# Mutations at the interface of an antibody Fv with a DUF3224 domain-containing protein

Target, a DUF3224 domain-containing protein: MQNTATGTFDVKLTPIGSDDGPIGGMSIDKTFRGDLQGTSAGQMLAFRSGVEGSAGYVAMERVTATLGGKQGSFILQHSGLMDKGTPSLTVVVVPDSASDGLTGLTGTMTIDALQDRHDYVFRYKL

Starting Fv, with VH and VL each numbered sequentially: VH: QVQLVQSGAEVKKPGASVKVSCKASGYNFVRYLLHWVRQAPGQGLEWMGYILAILGIIKYNEKFKGKATMTSDTSASTAYMELSSLRSDDTAVYYCARDASEKRKHYYWGQGTTVTVSS VL: DIVMTQSPSTLSASVGDRVTITCKASQSIDDDLAWYQQKPGKAPKLLISDASNLASGVPSRFSGSGSGTEFTLTISSLQPDDFATYFCQQDKDAPWTFGQGTKLEIK

All structures and binding outcomes described here were computed, and none was measured.

## The VH loops and the target's Pro15–Gly24 segment

With VH R31N and S101R, the binder was predicted to hold the target more tightly than the starting design did. VH Arg31 had formed a salt bridge with target Asp19, whereas Asn31 hydrogen-bonded to the backbone of target Gly21. VH Tyr27, Asn28 and Arg98 now engaged target Asp19, while VH Arg101 only grazed the surface. This broader hold on the loop may explain the gain. The mutant became the parent, the design on which further mutations were made.

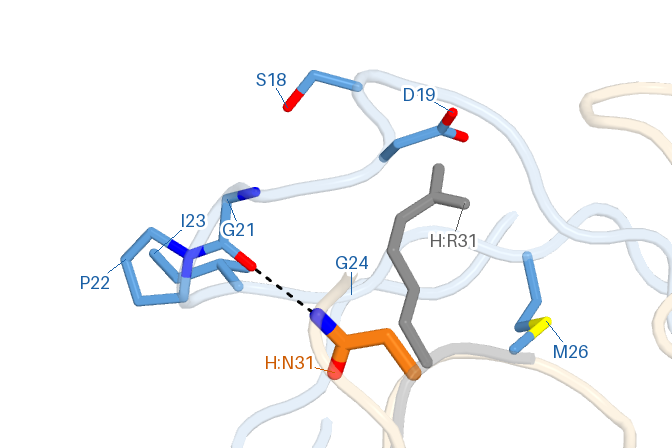
VH R31N is shown near target Ser18, Asp19, Gly21 and Gly24, with the old side chain gray, the new one orange and target residues blue. Dashes in these pictures mark polar contacts in a single prediction; a bond that most other predictions lack is treated as absent in the text.

Following VH I57E, E102G and K103S, the target was expected to be bound better than by the parent. VH Ile57 had merely brushed target Leu13, but Glu57 hydrogen-bonded to target His118, a plausible but unisolated source of the gain. VH Gly102 kept the backbone hydrogen bond to target Pro15, which needs no side chain, and VH residue 103 stayed peripheral. All three mutations were carried forward.

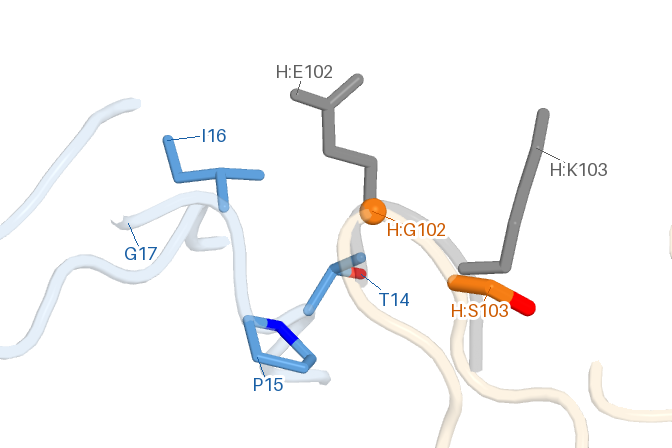
VH E102G and K103S are shown beside target Thr14, Pro15, Ile16 and Gly17.

VH I58V and R101K made the binder bind worse in the model and were not kept. VH Lys101 hydrogen-bonded to the backbone of target Gly17 instead of resting against target Ile16 as arginine had, while VH residue 58 remained marginal. VH Val30 and Asn31 also lost their packing against target Arg48 and Gly24, respectively, suggesting a looser fit of CDR-H1.

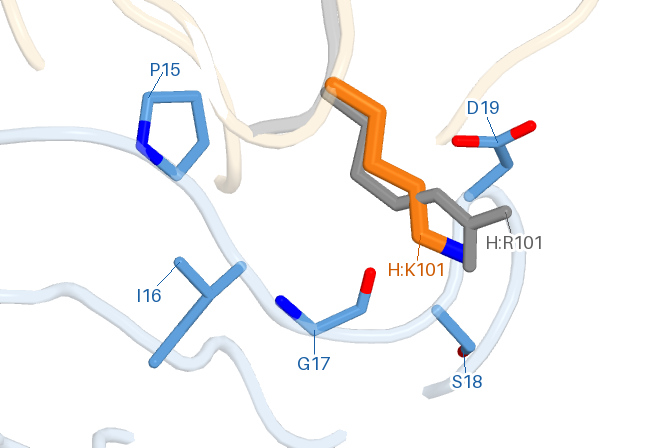
VH R101K is shown with target residues Pro15 to Asp19.

## CDR-H2, its neighbouring loops and the target's strands

The VH I54L and G56I mutant was predicted to be about as able to bind as the parent, which was retained. VH Leu54 lay against target Ala46 and Phe47, as isoleucine had, but lost the backbone hydrogen bond to target Arg48. New packing between VH Ile56 and that arginine may have compensated.

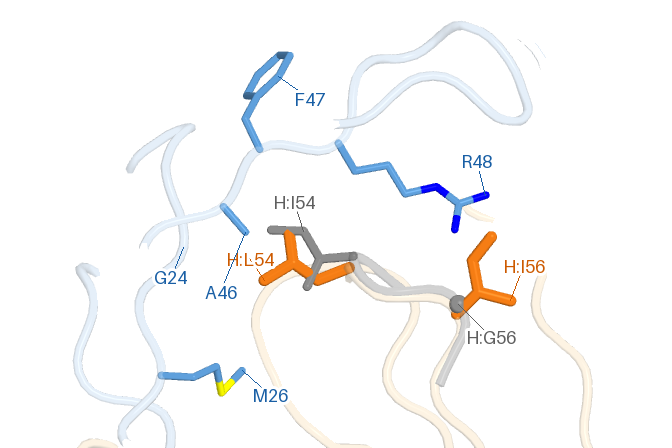
VH I54L and G56I are shown near target Ala46, Phe47 and Arg48.

For the mutant combining VH A100I with VL D91E, the computed affinity declined. VH Ile100 lost alanine's light contact with target Pro15, and VL Glu91 only skimmed target Lys12, like the aspartate before it. VH Leu33 and Leu52 gained packing, so the contacts did not explain the decline. Both mutations were discarded.

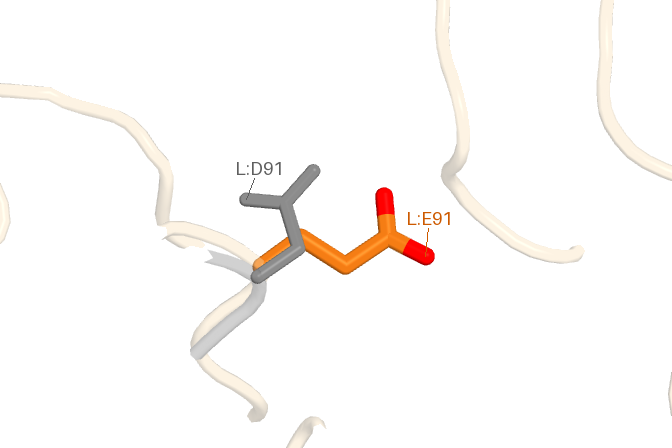
VL D91E is shown, with no target residue close enough to be drawn.

VH L55Q with E57A was a large predicted loss for binding and was rejected. VH Gln55 still met target Met44 and also reached target Leu13, but placed a polar amide among hydrophobic side chains. VH Ala57 could not hydrogen-bond to target His118. Either change could have been costly.

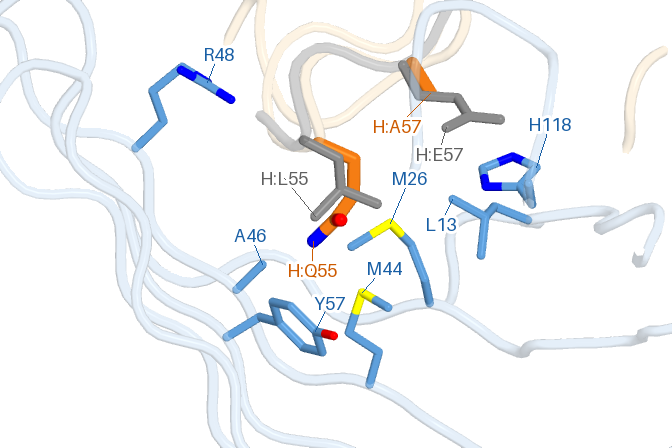
VH L55Q and E57A are shown with target Leu13, Met44 and His118.

After VH Y27M and I58V, the modelled binder held the target far more loosely, and the parent stood. VH Met27 lost tyrosine's faint contact with target Asp20, and VH Val58 stayed at the margin. As in the earlier I58V mutant, VH Val30 no longer lay against target Arg48, but these small shifts did not account for so large a decline.

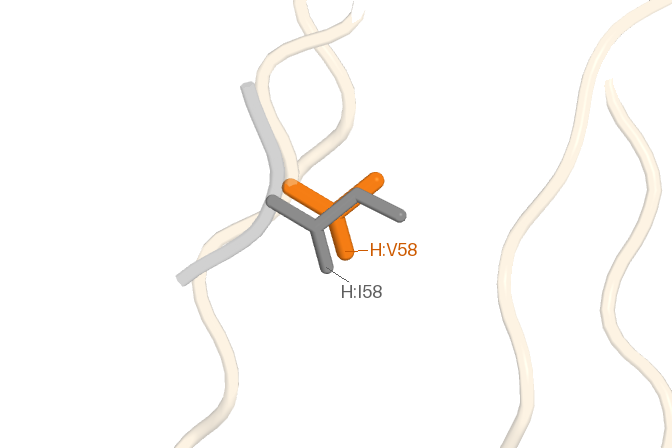
VH I58V is shown, with no target residue near enough to appear.

Following VH I54E and R101H, the target was expected to be bound worse than by the parent. VH Glu54 hydrogen-bonded to the backbone of target Gly24 but gave up target Phe47 and Arg48. VH His101 kept contact with target Ile16 and bonded to the backbone of target Gly17. Placing a carboxylate on a largely nonpolar patch may have outweighed the new bonds. Neither mutation was kept.

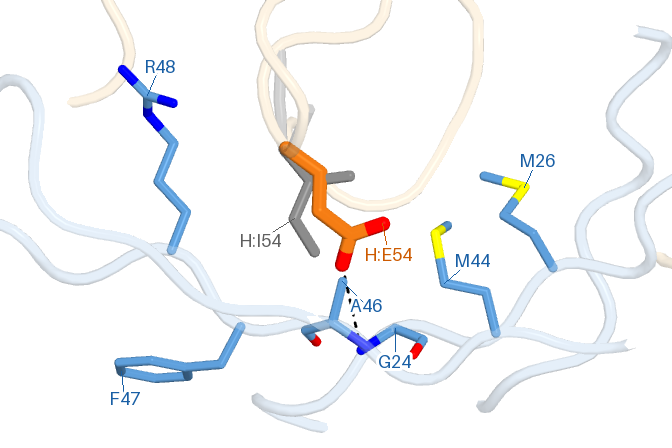
VH I54E is shown among target Gly24, Met26, Ala46, Phe47 and Arg48.

VH Y50A and L52I weakened predicted binding and were also dropped. VH Ala50 lost the ring's slight contact with target Val11 and Leu13. VH Ile52 no longer rested on target Met26 and only grazed target Leu13. Neighbouring VH Ile54 shifted from target Phe47 to Met26, suggesting that the smaller and differently branched side chains had unsettled the hydrophobic fit.

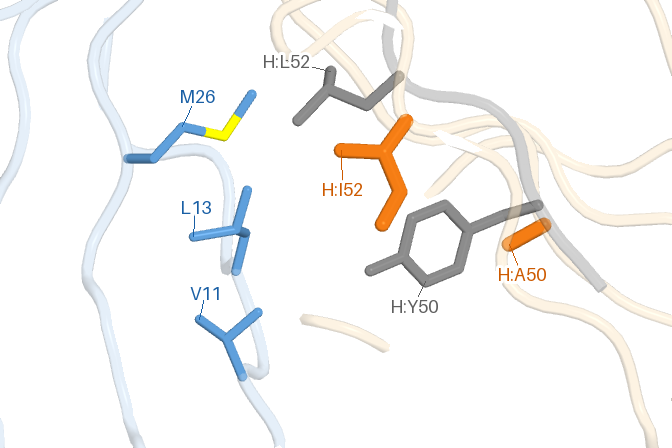
VH L52I and Y50A are shown with target Val11, Leu13 and Met26.

The VH I54L and D99P mutant was predicted to be better able to bind, and it became the parent. VH Leu54 kept isoleucine's contacts, including the backbone hydrogen bond to target Arg48, and extended to target Gly24 and Met26. VH Pro99 settled against target Pro15, which aspartate had scarcely reached. VH Leu33 and Tyr50 also closed onto target Leu13, and VH Tyr32 bonded to the backbone of target Gly17. Fuller nonpolar packing probably helped, although neither mutation was tested alone and I54L had brought no gain alongside G56I.

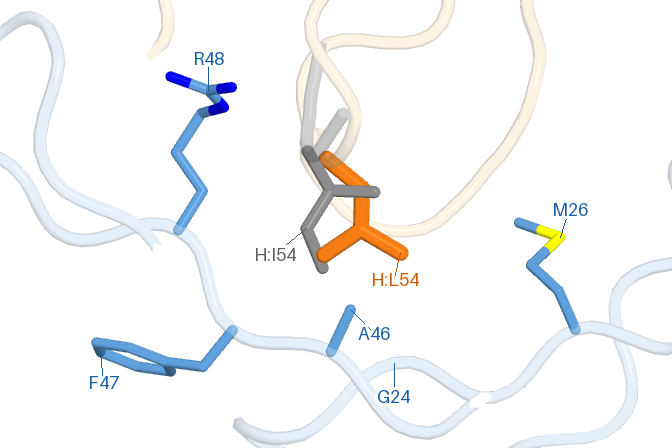
VH I54L is shown with target Gly24, Met26, Ala46, Phe47 and Arg48.

## The surfaces around target Pro15, Asp19 and Arg48

For the VH Y27R, L52I and R104Y mutant, the computed affinity fell sharply. VH Arg27 exchanged tyrosine's packing against target Asp19 for a salt bridge with target Asp20, and VH Ile52 again left target Met26 for Leu13. VH Arg104 had lain along target Lys12, Leu13 and Thr14 despite the lysine's like charge, whereas Tyr104 hardly reached the threonine. VH Asn31 and Tyr32 also lost hydrogen bonds to the target backbone. New charge pairing apparently could not offset these losses, and the mutant was discarded.

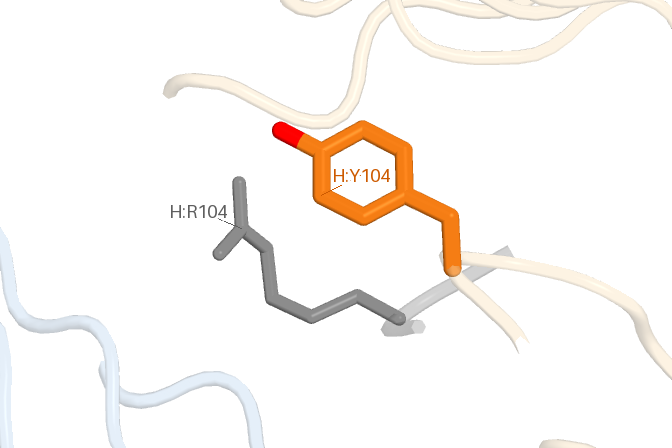
VH R104Y is shown with the parent laid onto the new pose and no target residue close enough to be drawn.

VH A53E with A100K was roughly binding-neutral in the prediction and was not adopted. VH Glu53 kept the backbone hydrogen bond to target Arg48 without forming a salt bridge, and VH Lys100 stayed at the edge of target Pro15. Neither charge found a partner, and changes elsewhere, including loss of the bond between VH Glu57 and target His118, had little net effect.

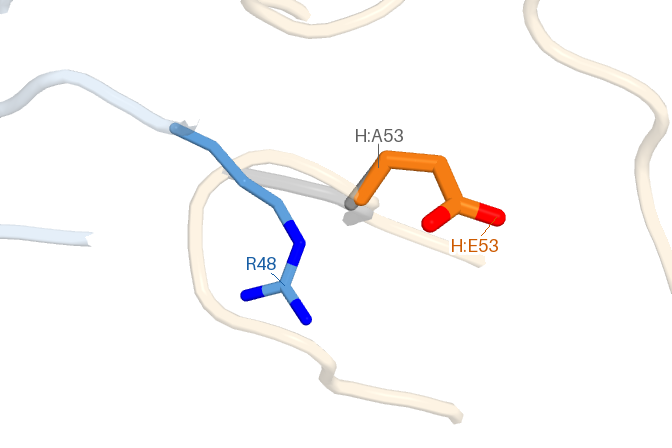
VH A53E is shown beside target Arg48.

After VH A53S, I58L and P99S, the binder was predicted to hold the target much more loosely, so the parent remained. VH residues 53 and 58 kept their contacts, but VH Ser99 lost proline's close fit against target Pro15. VH Tyr27, Tyr32 and Leu33 lost interactions too, which suggested that the rigid proline had helped to seat CDR-H1.

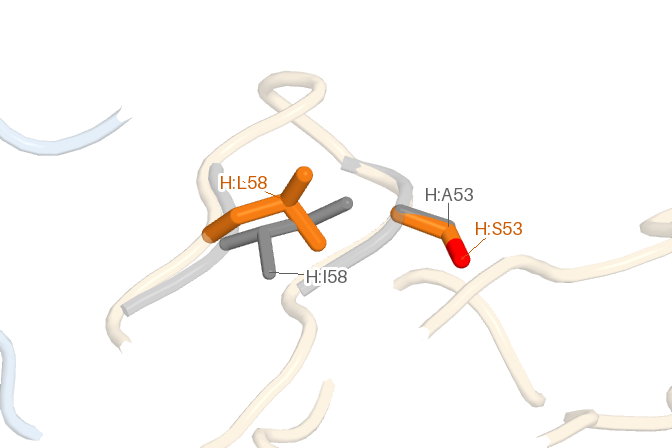
VH I58L and A53S are shown, with no target residue near enough to appear.

Following VH V30T and VL P95T, the target was expected to be bound far worse, and both mutations were rejected. In the parent, VH Val30 leaned on target Arg48, while VL Pro95 made no stable contact. The mutant could not be placed reliably on the target, so lost packing or an altered CDR-L3 shape remained conjecture.

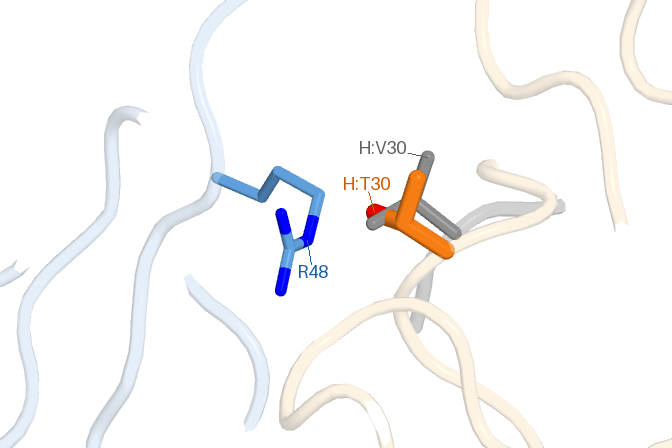
VH V30T is shown with target Arg48.

VH Y27F and L33F made predicted binding much worse and were not kept. VH Tyr27 had rested against target Asp19, and VH Leu33 against target Leu13 and Met26. The missing hydroxyl at VH position 27 or crowding at position 33 might have been responsible, but the modelled complex was too uncertain to tell.

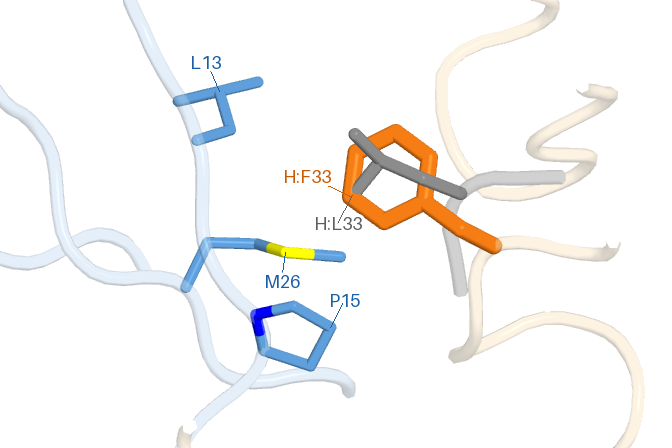
VH L33F is shown near target Leu13, Pro15 and Met26.

The VH I58N and P99L mutant was predicted to be far less able to bind and was set aside. VH Asn58 remained peripheral, while VH Leu99 lost contact with target Pro15. As with serine at this position, VH Tyr27 and Tyr32 lost interactions with the target loop, suggesting that proline's shape mattered more than hydrophobicity alone. Both mutants, however, also altered VH Ile58.

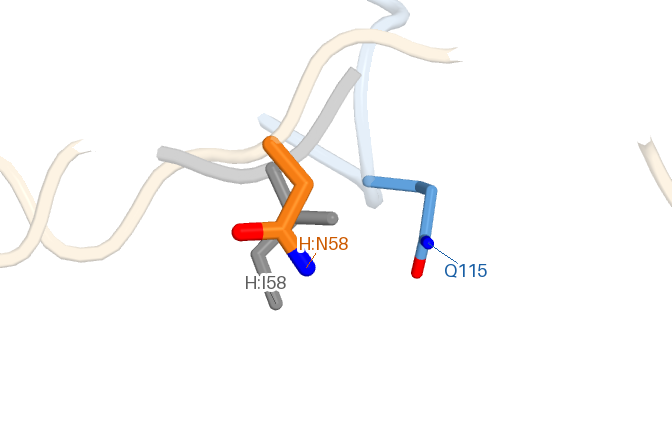
VH I58N is shown beside target Gln115.

## The interface as a whole

The best design carried VH R31N, I54L, I57E, D99P, S101R, E102G and K103S, with VL unchanged. Its interface was modelled with confidence, and it was predicted to bind far better than the starting Fv.

Its sequence was: VH: QVQLVQSGAEVKKPGASVKVSCKASGYNFVNYLLHWVRQAPGQGLEWMGYILALLGEIKYNEKFKGKATMTSDTSASTAYMELSSLRSDDTAVYYCARPARGSRKHYYWGQGTTVTVSS VL: DIVMTQSPSTLSASVGDRVTITCKASQSIDDDLAWYQQKPGKAPKLLISDASNLASGVPSRFSGSGSGTEFTLTISSLQPDDFATYFCQQDKDAPWTFGQGTKLEIK

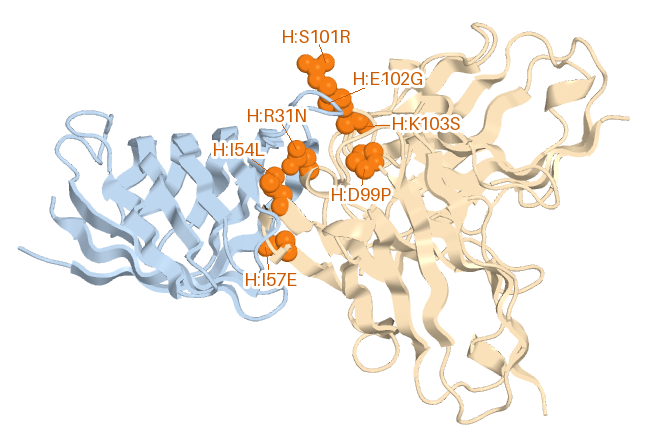
The final complex is shown with the target pale blue, the binder pale orange and side chains that differ from the start as orange spheres.

The predictions favored a hydrophobic surface over target Leu13, Met26, Met44, Ala46 and Phe47, supplied by VH Tyr50 and leucines at VH positions 33, 52, 54 and 55. Target Arg48 was met by VH Val30 and the CDR-H2 backbone. The acidic target loop around Asp19 suited aromatic and hydrogen-bonding residues, namely VH Tyr27, Asn28, Asn31 and Tyr32, with VH Arg98 as a countercharge. Along target Lys12 to Gly17, the favored arrangement combined VH Pro99, the backbone of VH Gly102 and the long side chains of VH Arg101 and Arg104. VH Glu57 and Lys65 and VL Asp32 added polar contacts with target His118, Asp116 and Lys12, respectively.

Because mutations were always made in combination, individual preferences remained inferences. With that limit, the predictions argued against polar residues at VH positions 54 and 55, isoleucine at VH 52 and phenylalanine at VH 33. They also disfavored every tested replacement of VH Tyr27, Ile58, Pro99 or Arg101.